The target is an oxidoreductase-like protein from Lasiosphaeriaceae, or possibly one domain of it: MGLLGFFGQSEADKRATEIRTGTVAPKRAERQRCWEARDGFFACLDAHEIIDPVKDEKAAGRACAKENVKFEQDCAREWVTYFKKWRVQDIRKRARLEALQAQGATKMDVNSDFAARR

The starting binder is a nanobody: QVQLVESGGGLVQAGDSLTLSCAASGRTSSIAAMGWFRQHPGKEREFVASIVPAANITYYADSVKGRFTISRDDVKNMVYLQMNSLKPEDTAVYYCAATLDIDEAPLEDGDYYWGQGTQVTVSS

Folding the sequences together gives this model.
Amino acid sequence: MGLLGFFGQSEADKRATEIRTGTVAPKRAERQRCWEARDGFFACLDAHEIIDPVKDEKAAGRACAKENVKFEQDCAREWVTYFKKWRVQDIRKRARLEALQAQGATKMDVNSDFAARR
Amino acid sequence: QVQLVESGGGLVQAGDSLTLSCAASGRTSSIAAMGWFRQHPGKEREFVASIVPAANITYYADSVKGRFTISRDDVKNMVYLQMNSLKPEDTAVYYCAATLDIDEAPLEDGDYYWGQGTQVTVSS
């Protein structure tokens, strides 16, 4: 291992710590690693039908520990907390939207029947 | 649509303090993050500070850490940049920026809505 490579690794380790602690704004590549780790964890949760990894921490830990460790390593702590909350809100929002669309389609069919009967 | 209007710029002396304000209007409930950039003459815009309220985090460029503080008033839809211990090197046009997309936070290097800018000139 060359001397320049050794110094470069030490600076990379310092940078990674600064990102995890929220001390510096991450560049695009660093954000992409965080987003990819988030998506990997969420895909694992989806595969095990776990919606809320905080509420169901034991189930998430049994099924998706490796993915959560990578997510927590690649993202600032505040971002990890935020995205776990966001997941729950996003799933609920999509479920409400689907319910409203189904209600709208059912309401339209009933209205059409009533108009035809006169 | 989000509209941003900066204010508070001006001419000050080195060592002085100045507060910039940014008023947001339009789809303000959809704003995921806000921040400040600055542009020195003949240079590209550079990141200064950002605030992401939902994640409860603020970021600063190294050149302004300890001197500048970003804050937000959710009721007024305002973002502020408190600039202390100003230096001639802080002379620039300061732009307020916002994004509706959380994946473009923390505003360091992405596409944003921009204000018109406010000039800050720091003389020695």

The site comprises a target loop from Gly22 to Lys27, a basic helical stretch with Arg28, Arg31 and Trp35, and a helical patch of Glu78, Trp79 and Tyr82. The binder meets it mainly through CDR2 (around positions 52 to 59) and CDR3 (around 102 to 110), numbered sequentially along the chain. Each step starts from the incumbent, the best design so far. All structures and changes in binding here are computed, not measured.

We begin with I57H/G110K. Binder Ile57 rests against target Glu78, while Gly110 just grazes Arg28. This variant should bind far less avidly than the incumbent. No reliable pose emerges, so contacts cannot explain the loss.

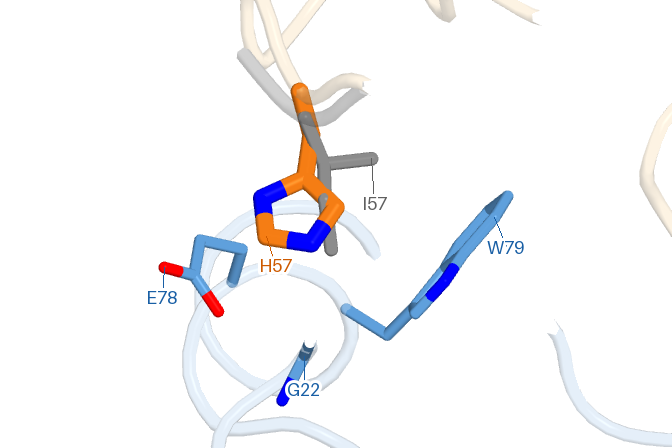
I57H is overlaid on the incumbent's pose, with the old side chain gray, the new one orange, and target Gly22, Glu78 and Trp79 blue. Throughout, dashed lines are the polar contacts of just the one model drawn; the description keeps to bonds found in a majority of the models.

Next comes E104N/P106N. Binder Glu104 only brushes target Arg28, whereas Pro106 nestles against Ala25, Pro26 and Arg31. Predicted affinity is severely compromised. The binder cannot be placed with confidence; losing an acid near arginines, or the proline's packing, could be responsible.

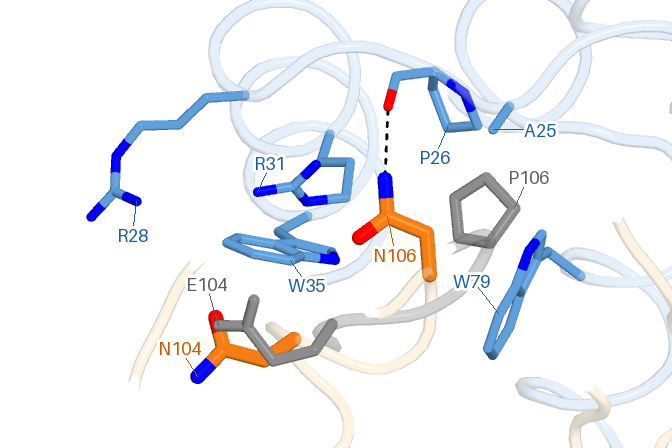
E104N/P106N is shown with target Ala25, Pro26, Arg28 and Arg31.

In V52I/D103G/P106D, the proline changes along with binder Val52, which touches target Trp79, and Asp103, which pairs with target Arg38 and holds Trp35 through packing and a backbone hydrogen bond. Computed affinity falls steeply from the incumbent's. The pose is uncertain, and the swaps cannot be separated.

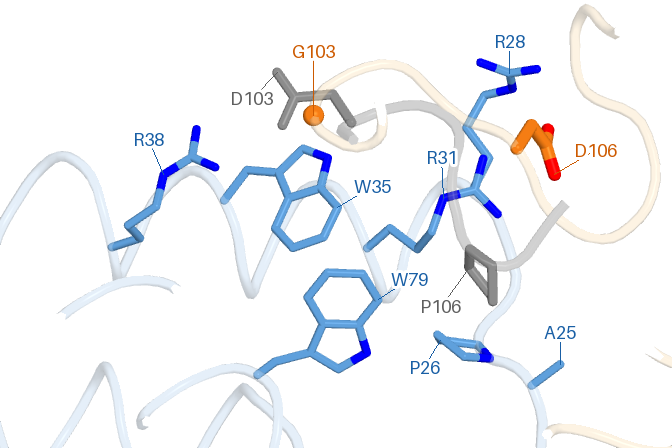
D103G/P106D is overlaid on the incumbent's pose near target Pro26, Arg31, Trp35 and Arg38.

Y59V/D103N changes that same aspartate and binder Tyr59, which lies along target Gly22, Val24, Ala25 and Pro26 and hydrogen-bonds to Trp79. The binder is expected to hold on much more weakly. There is no dependable pose, but valine lacks tyrosine's reach and hydroxyl, so the link between target loop and helix may be lost.

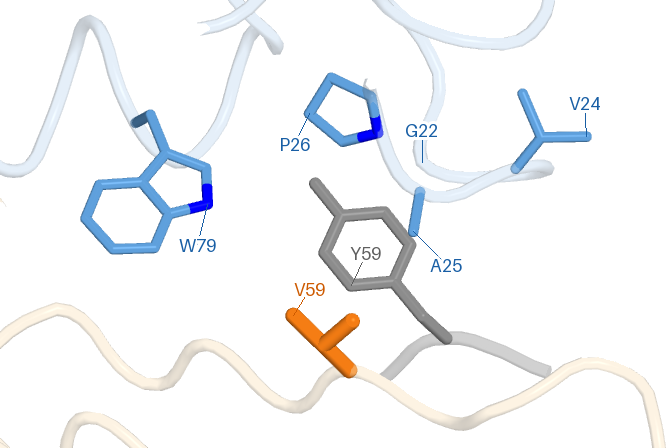
Y59V is shown with target Gly22, Val24, Ala25, Pro26 and Trp79.

The step I57H/P106L/E108L revisits binder Ile57 and Pro106 and adds Glu108, which touches target Ala25 and forms a salt bridge with Lys27. Modelled affinity is badly impaired. The geometry is unresolved, though putting leucine in place of an acid beside a basic surface is a plausible cost.

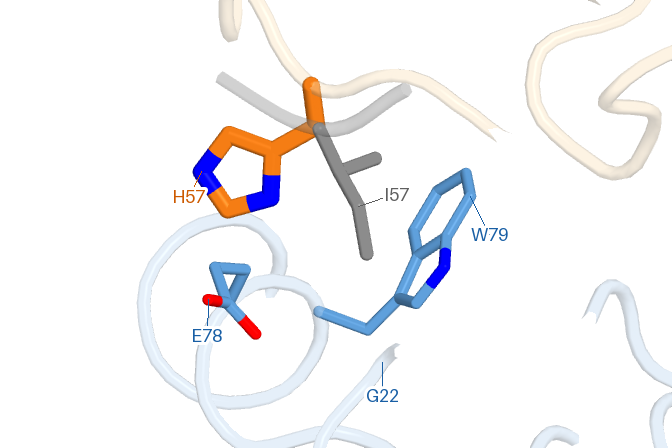
I57H is overlaid on the incumbent's pose beside target Gly22, Glu78 and Trp79.

Still on the starting design, V52I/D103W/E108D alters the binder residues facing target Trp79, Trp35 and Arg38, and Ala25 and Lys27. Predicted affinity increases, and all three swaps pass into the new incumbent. Binder Ile52 stays on Trp79. Trp103 keeps the backbone bond to Trp35 and trades the salt bridge for packing against target Arg38 and Phe83, while Asp108 pairs with target Arg28 and Arg31. Nearby, binder Ile102 leaves Trp79 for target Tyr82 and Trp86, and binder Ala55 also loses Trp79. An indole suits both arginine and aromatic neighbours, which may help, but no swap is tested alone.

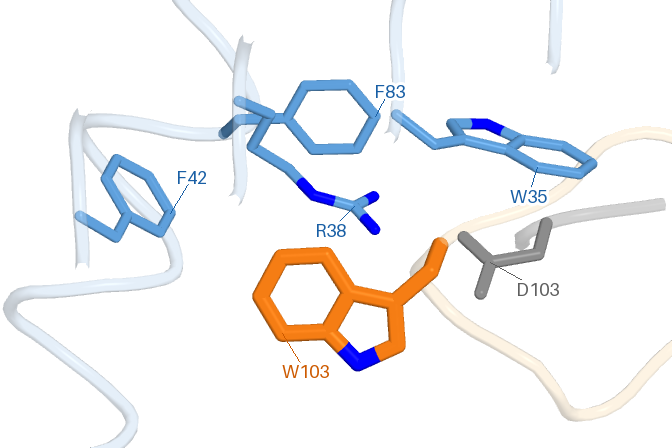
D103W is shown with target Trp35, Arg38, Phe42 and Phe83.

On this background comes A55G/I57L/D108L. Binder Ala55 touches target Tyr82, Ile57 now spans Glu78 and Trp79, and Asp108 holds Arg28 and Arg31. The variant should bind far less tightly than the incumbent. Without a trustworthy pose, I can only suspect the lost charge and reduced CDR2 packing.

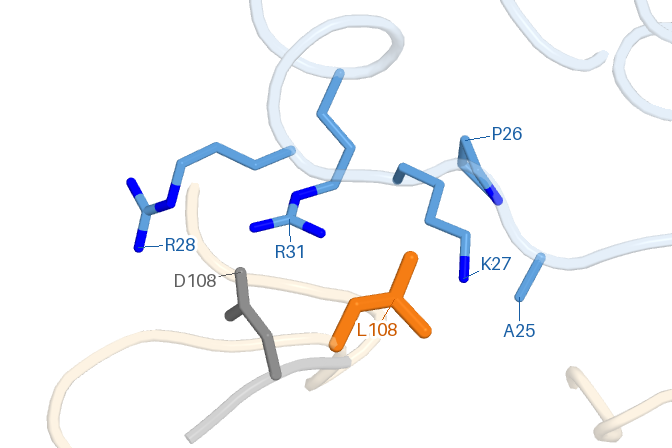
D108L is shown with target Lys27, Arg28 and Arg31.

I57S/E104I replaces that same isoleucine and binder Glu104, which now leans on target Trp35. Affinity is predicted to suffer heavily. No clear binding mode appears; serine may be too small to cover the helical patch, though the other swap could matter as much.

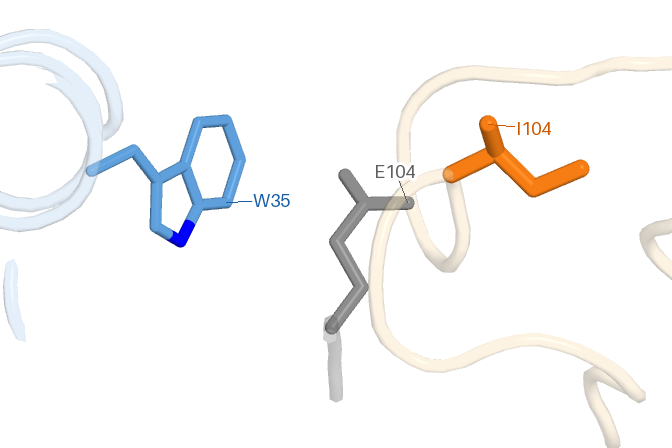
E104I is overlaid on the incumbent's pose beside target Trp35.

With A54M/W103Q/L107E, binder Trp103 changes alongside Ala54, which touches target Tyr82, and Leu107, which lies against target Pro26 and Arg31. Computed affinity drops sharply. Placement is unreliable, but making two hydrophobic CDR3 residues polar probably sacrifices packing.

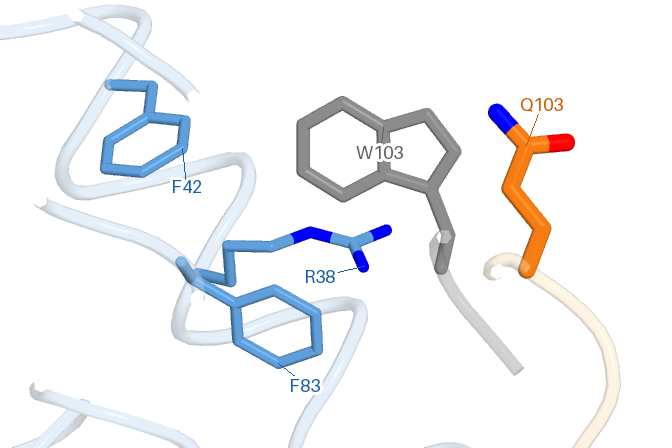
W103Q is overlaid on the incumbent's pose near target Arg38, Phe42 and Phe83.

I102F/W103V/E104S rewrites consecutive binder residues: Ile102 on target Tyr82 and Trp86, Trp103 on Arg38 and Phe83, and Glu104 on Trp35. Binding is expected to be far weaker than the incumbent's. The complex is poorly defined, and my guess is that valine cannot fill the indole's space.

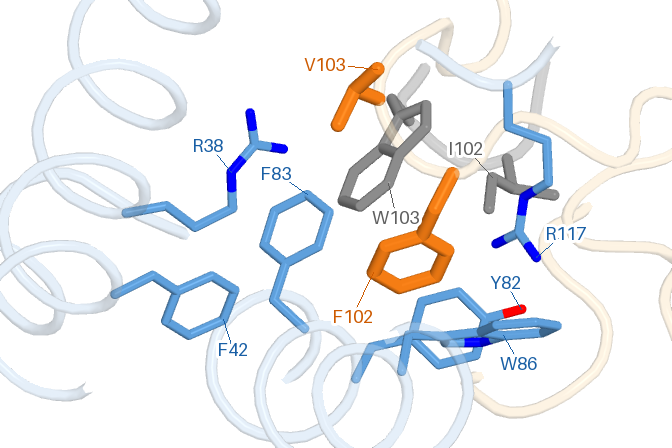
I102F/W103V is shown with target Arg38, Tyr82, Phe83 and Trp86.

Y59S/D108N swaps the binder tyrosine lying along the target loop and the aspartate paired with target Arg28 and Arg31. Modelled affinity is greatly diminished. No convincing pose results. Asparagine keeps roughly the aspartate's shape, so the missing charge, the missing ring or both are the likely causes.

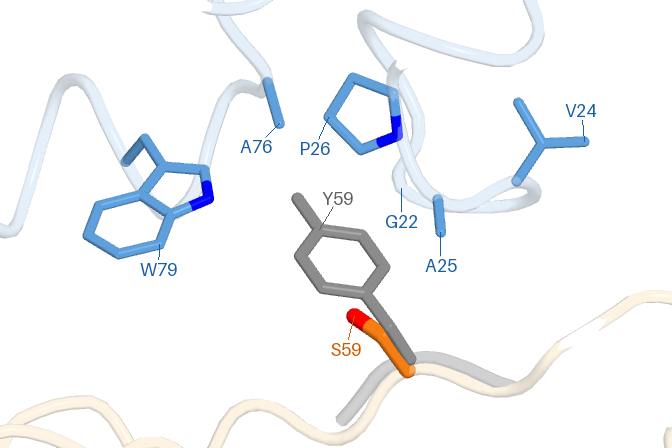
Y59S is overlaid on the incumbent's pose near target Gly22, Val24, Pro26 and Trp79.

In L107T/D108G, the same aspartate changes with the binder leucine that covers target Pro26 and Arg31. Predicted affinity falls far below the incumbent's. Binder Thr107 hydrogen-bonds to Arg31, Gly108 makes no lasting contact, and Ile102 exchanges its backbone bond to target Tyr82 for packing on Trp79 and Tyr82. These gains apparently cannot repay the lost salt bridges and leucine packing.

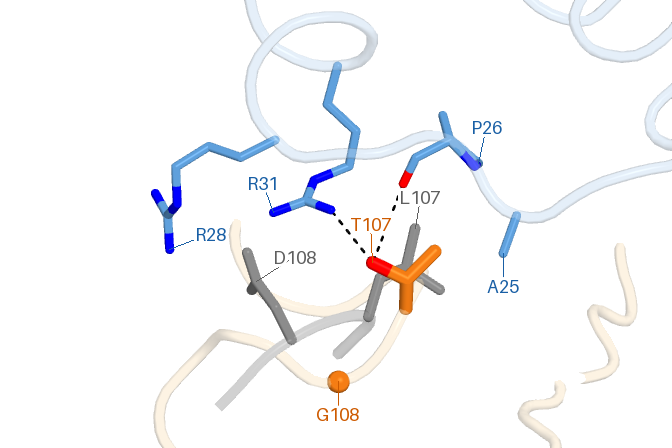
L107T/D108G is shown with target Ala25, Pro26, Arg28 and Arg31.

The step A55V/P106G changes binder Ala55, on target Tyr82, and Pro106, which has no persistent target contact in this incumbent. The variant should bind far more avidly, and it becomes the incumbent. The pose shifts: binder Val55 reaches target Glu78, Trp79 and Tyr82, while Gly106 skims Ala25, Pro26 and Arg31. Binder Ile102 regains Trp79, giving up Trp86 and its hydrogen bond to Tyr82. Trp103 leaves target Arg38, touches Gln32 and makes a backbone hydrogen bond to Arg31. Valine plausibly fills space on the aromatic patch while glycine lets CDR3 resettle, but their shares are unknown.

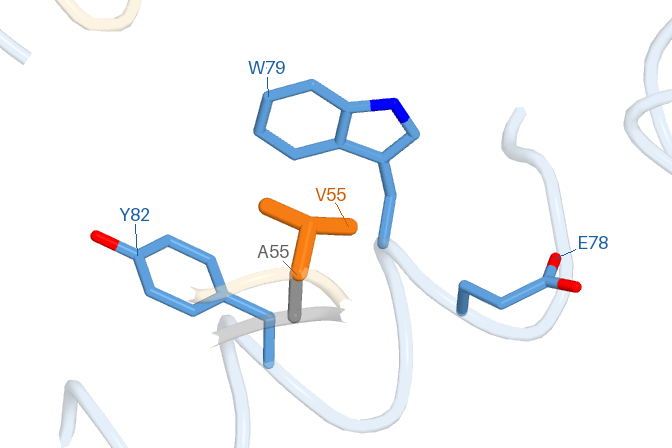
A55V is shown with target Glu78, Trp79 and Tyr82.

Then comes I102L/E104W/G110K. Binder Ile102 sits on target Trp79 and Tyr82, Glu104 now forms a salt bridge with Arg28, and Gly110 brushes that arginine. Computed affinity is severely compromised. Leu102 keeps the same partners, Trp104 lies against target Pro26, Arg31 and Trp79, and Lys110 finds no stable partner. Binder Asp108 gains a salt bridge to Arg31, but Trp103 loses its hold on Arg31 and Gln32, and Leu107 leaves Arg28. Extra bulk may disturb CDR3, and a more positive loop probably suits this basic surface poorly.

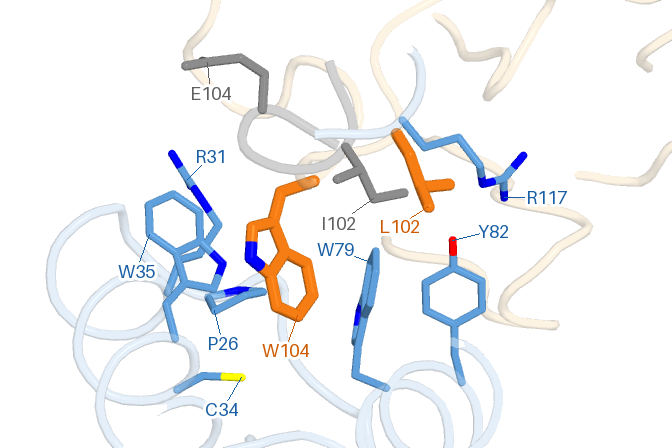
I102L/E104W is shown with target Pro26, Arg31, Trp79 and Tyr82.

A54V/I102W/L107D alters binder Ala54, on target Tyr82, Ile102, on Trp79 and Tyr82, and Leu107, on Pro26, Arg28 and Arg31. Relative to the incumbent, modelled affinity decreases greatly. Val54 and Trp102 each touch both target aromatics, and Asp107 moves to target Ala25 and Lys27. Binder Tyr59 loses its hydrogen bond to Trp79, and Trp103 loses target Gln32 and Arg118, suggesting that the new contacts displace better ones.

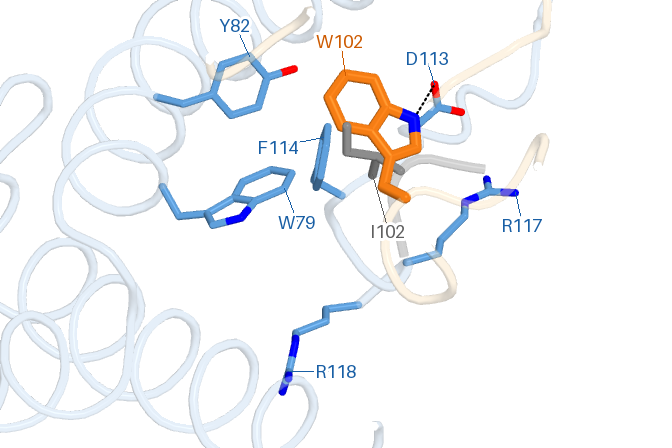
I102W is shown with target Trp79, Tyr82, Phe114 and Arg118.

V55F/G110R changes binder Val55, on target Glu78, Trp79 and Tyr82, and Gly110, at the edge of Arg28. This binder is expected to bind far less avidly than the incumbent. Its pose is uncertain; phenylalanine may overfill the space, or the new arginine may be repelled by Arg28.

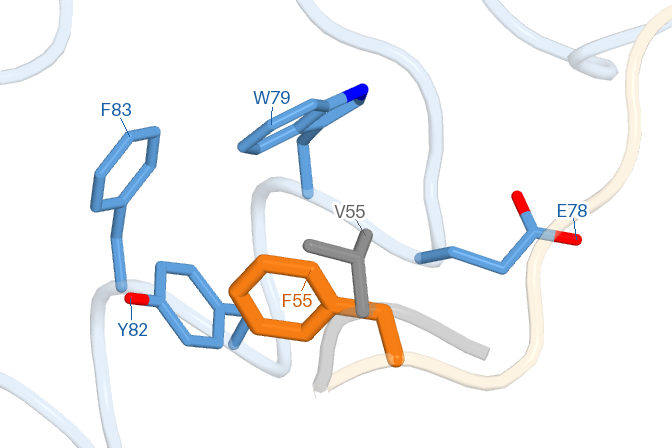
V55F is overlaid on the incumbent's pose near target Glu78, Trp79, Tyr82 and Phe83.

The best design carries V52I/A55V/D103W/P106G/E108D, has a confidently modelled interface, and is predicted to bind far better than the start: QVQLVESGGGLVQAGDSLTLSCAASGRTSSIAAMGWFRQHPGKEREFVASIIPAVNITYYADSVKGRFTISRDDVKNMVYLQMNSLKPEDTAVYYCAATLDIWEAGLDDGDYYWGQGTQVTVSS

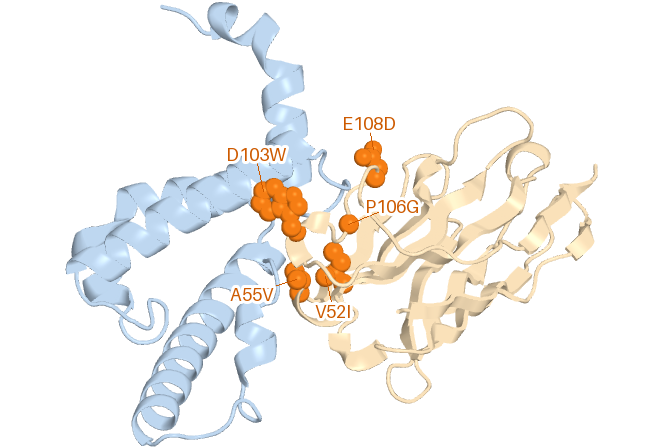
The final complex shows the target in pale blue, the binder in pale orange, and the side chains changed from the start as orange spheres.

The predictions favor a binder that covers the target's aromatic patch with modest hydrophobic side chains: Ala54, Val55, Ile57 and Ile102 against target Glu78, Trp79 and Tyr82. They favor keeping binder Tyr59 between the target loop and Trp79, with framework Phe47 and Lys65 meeting target Ala25 and Thr23. In CDR3, they favor tryptophan at 103 against target Gln32, Trp35 and Arg118, glycine at 106, leucine at 107, and acids at 104, 108 and 109 facing target Lys27 and Arg28.

They disfavor designs that shrink Tyr59 or Trp103, neutralize 104 or 108, make 107 polar, put aromatics at 55 or 102, or add positive charge at 110. Because every swap comes with others, these are predicted preferences among combinations, and each position's own contribution remains an inference.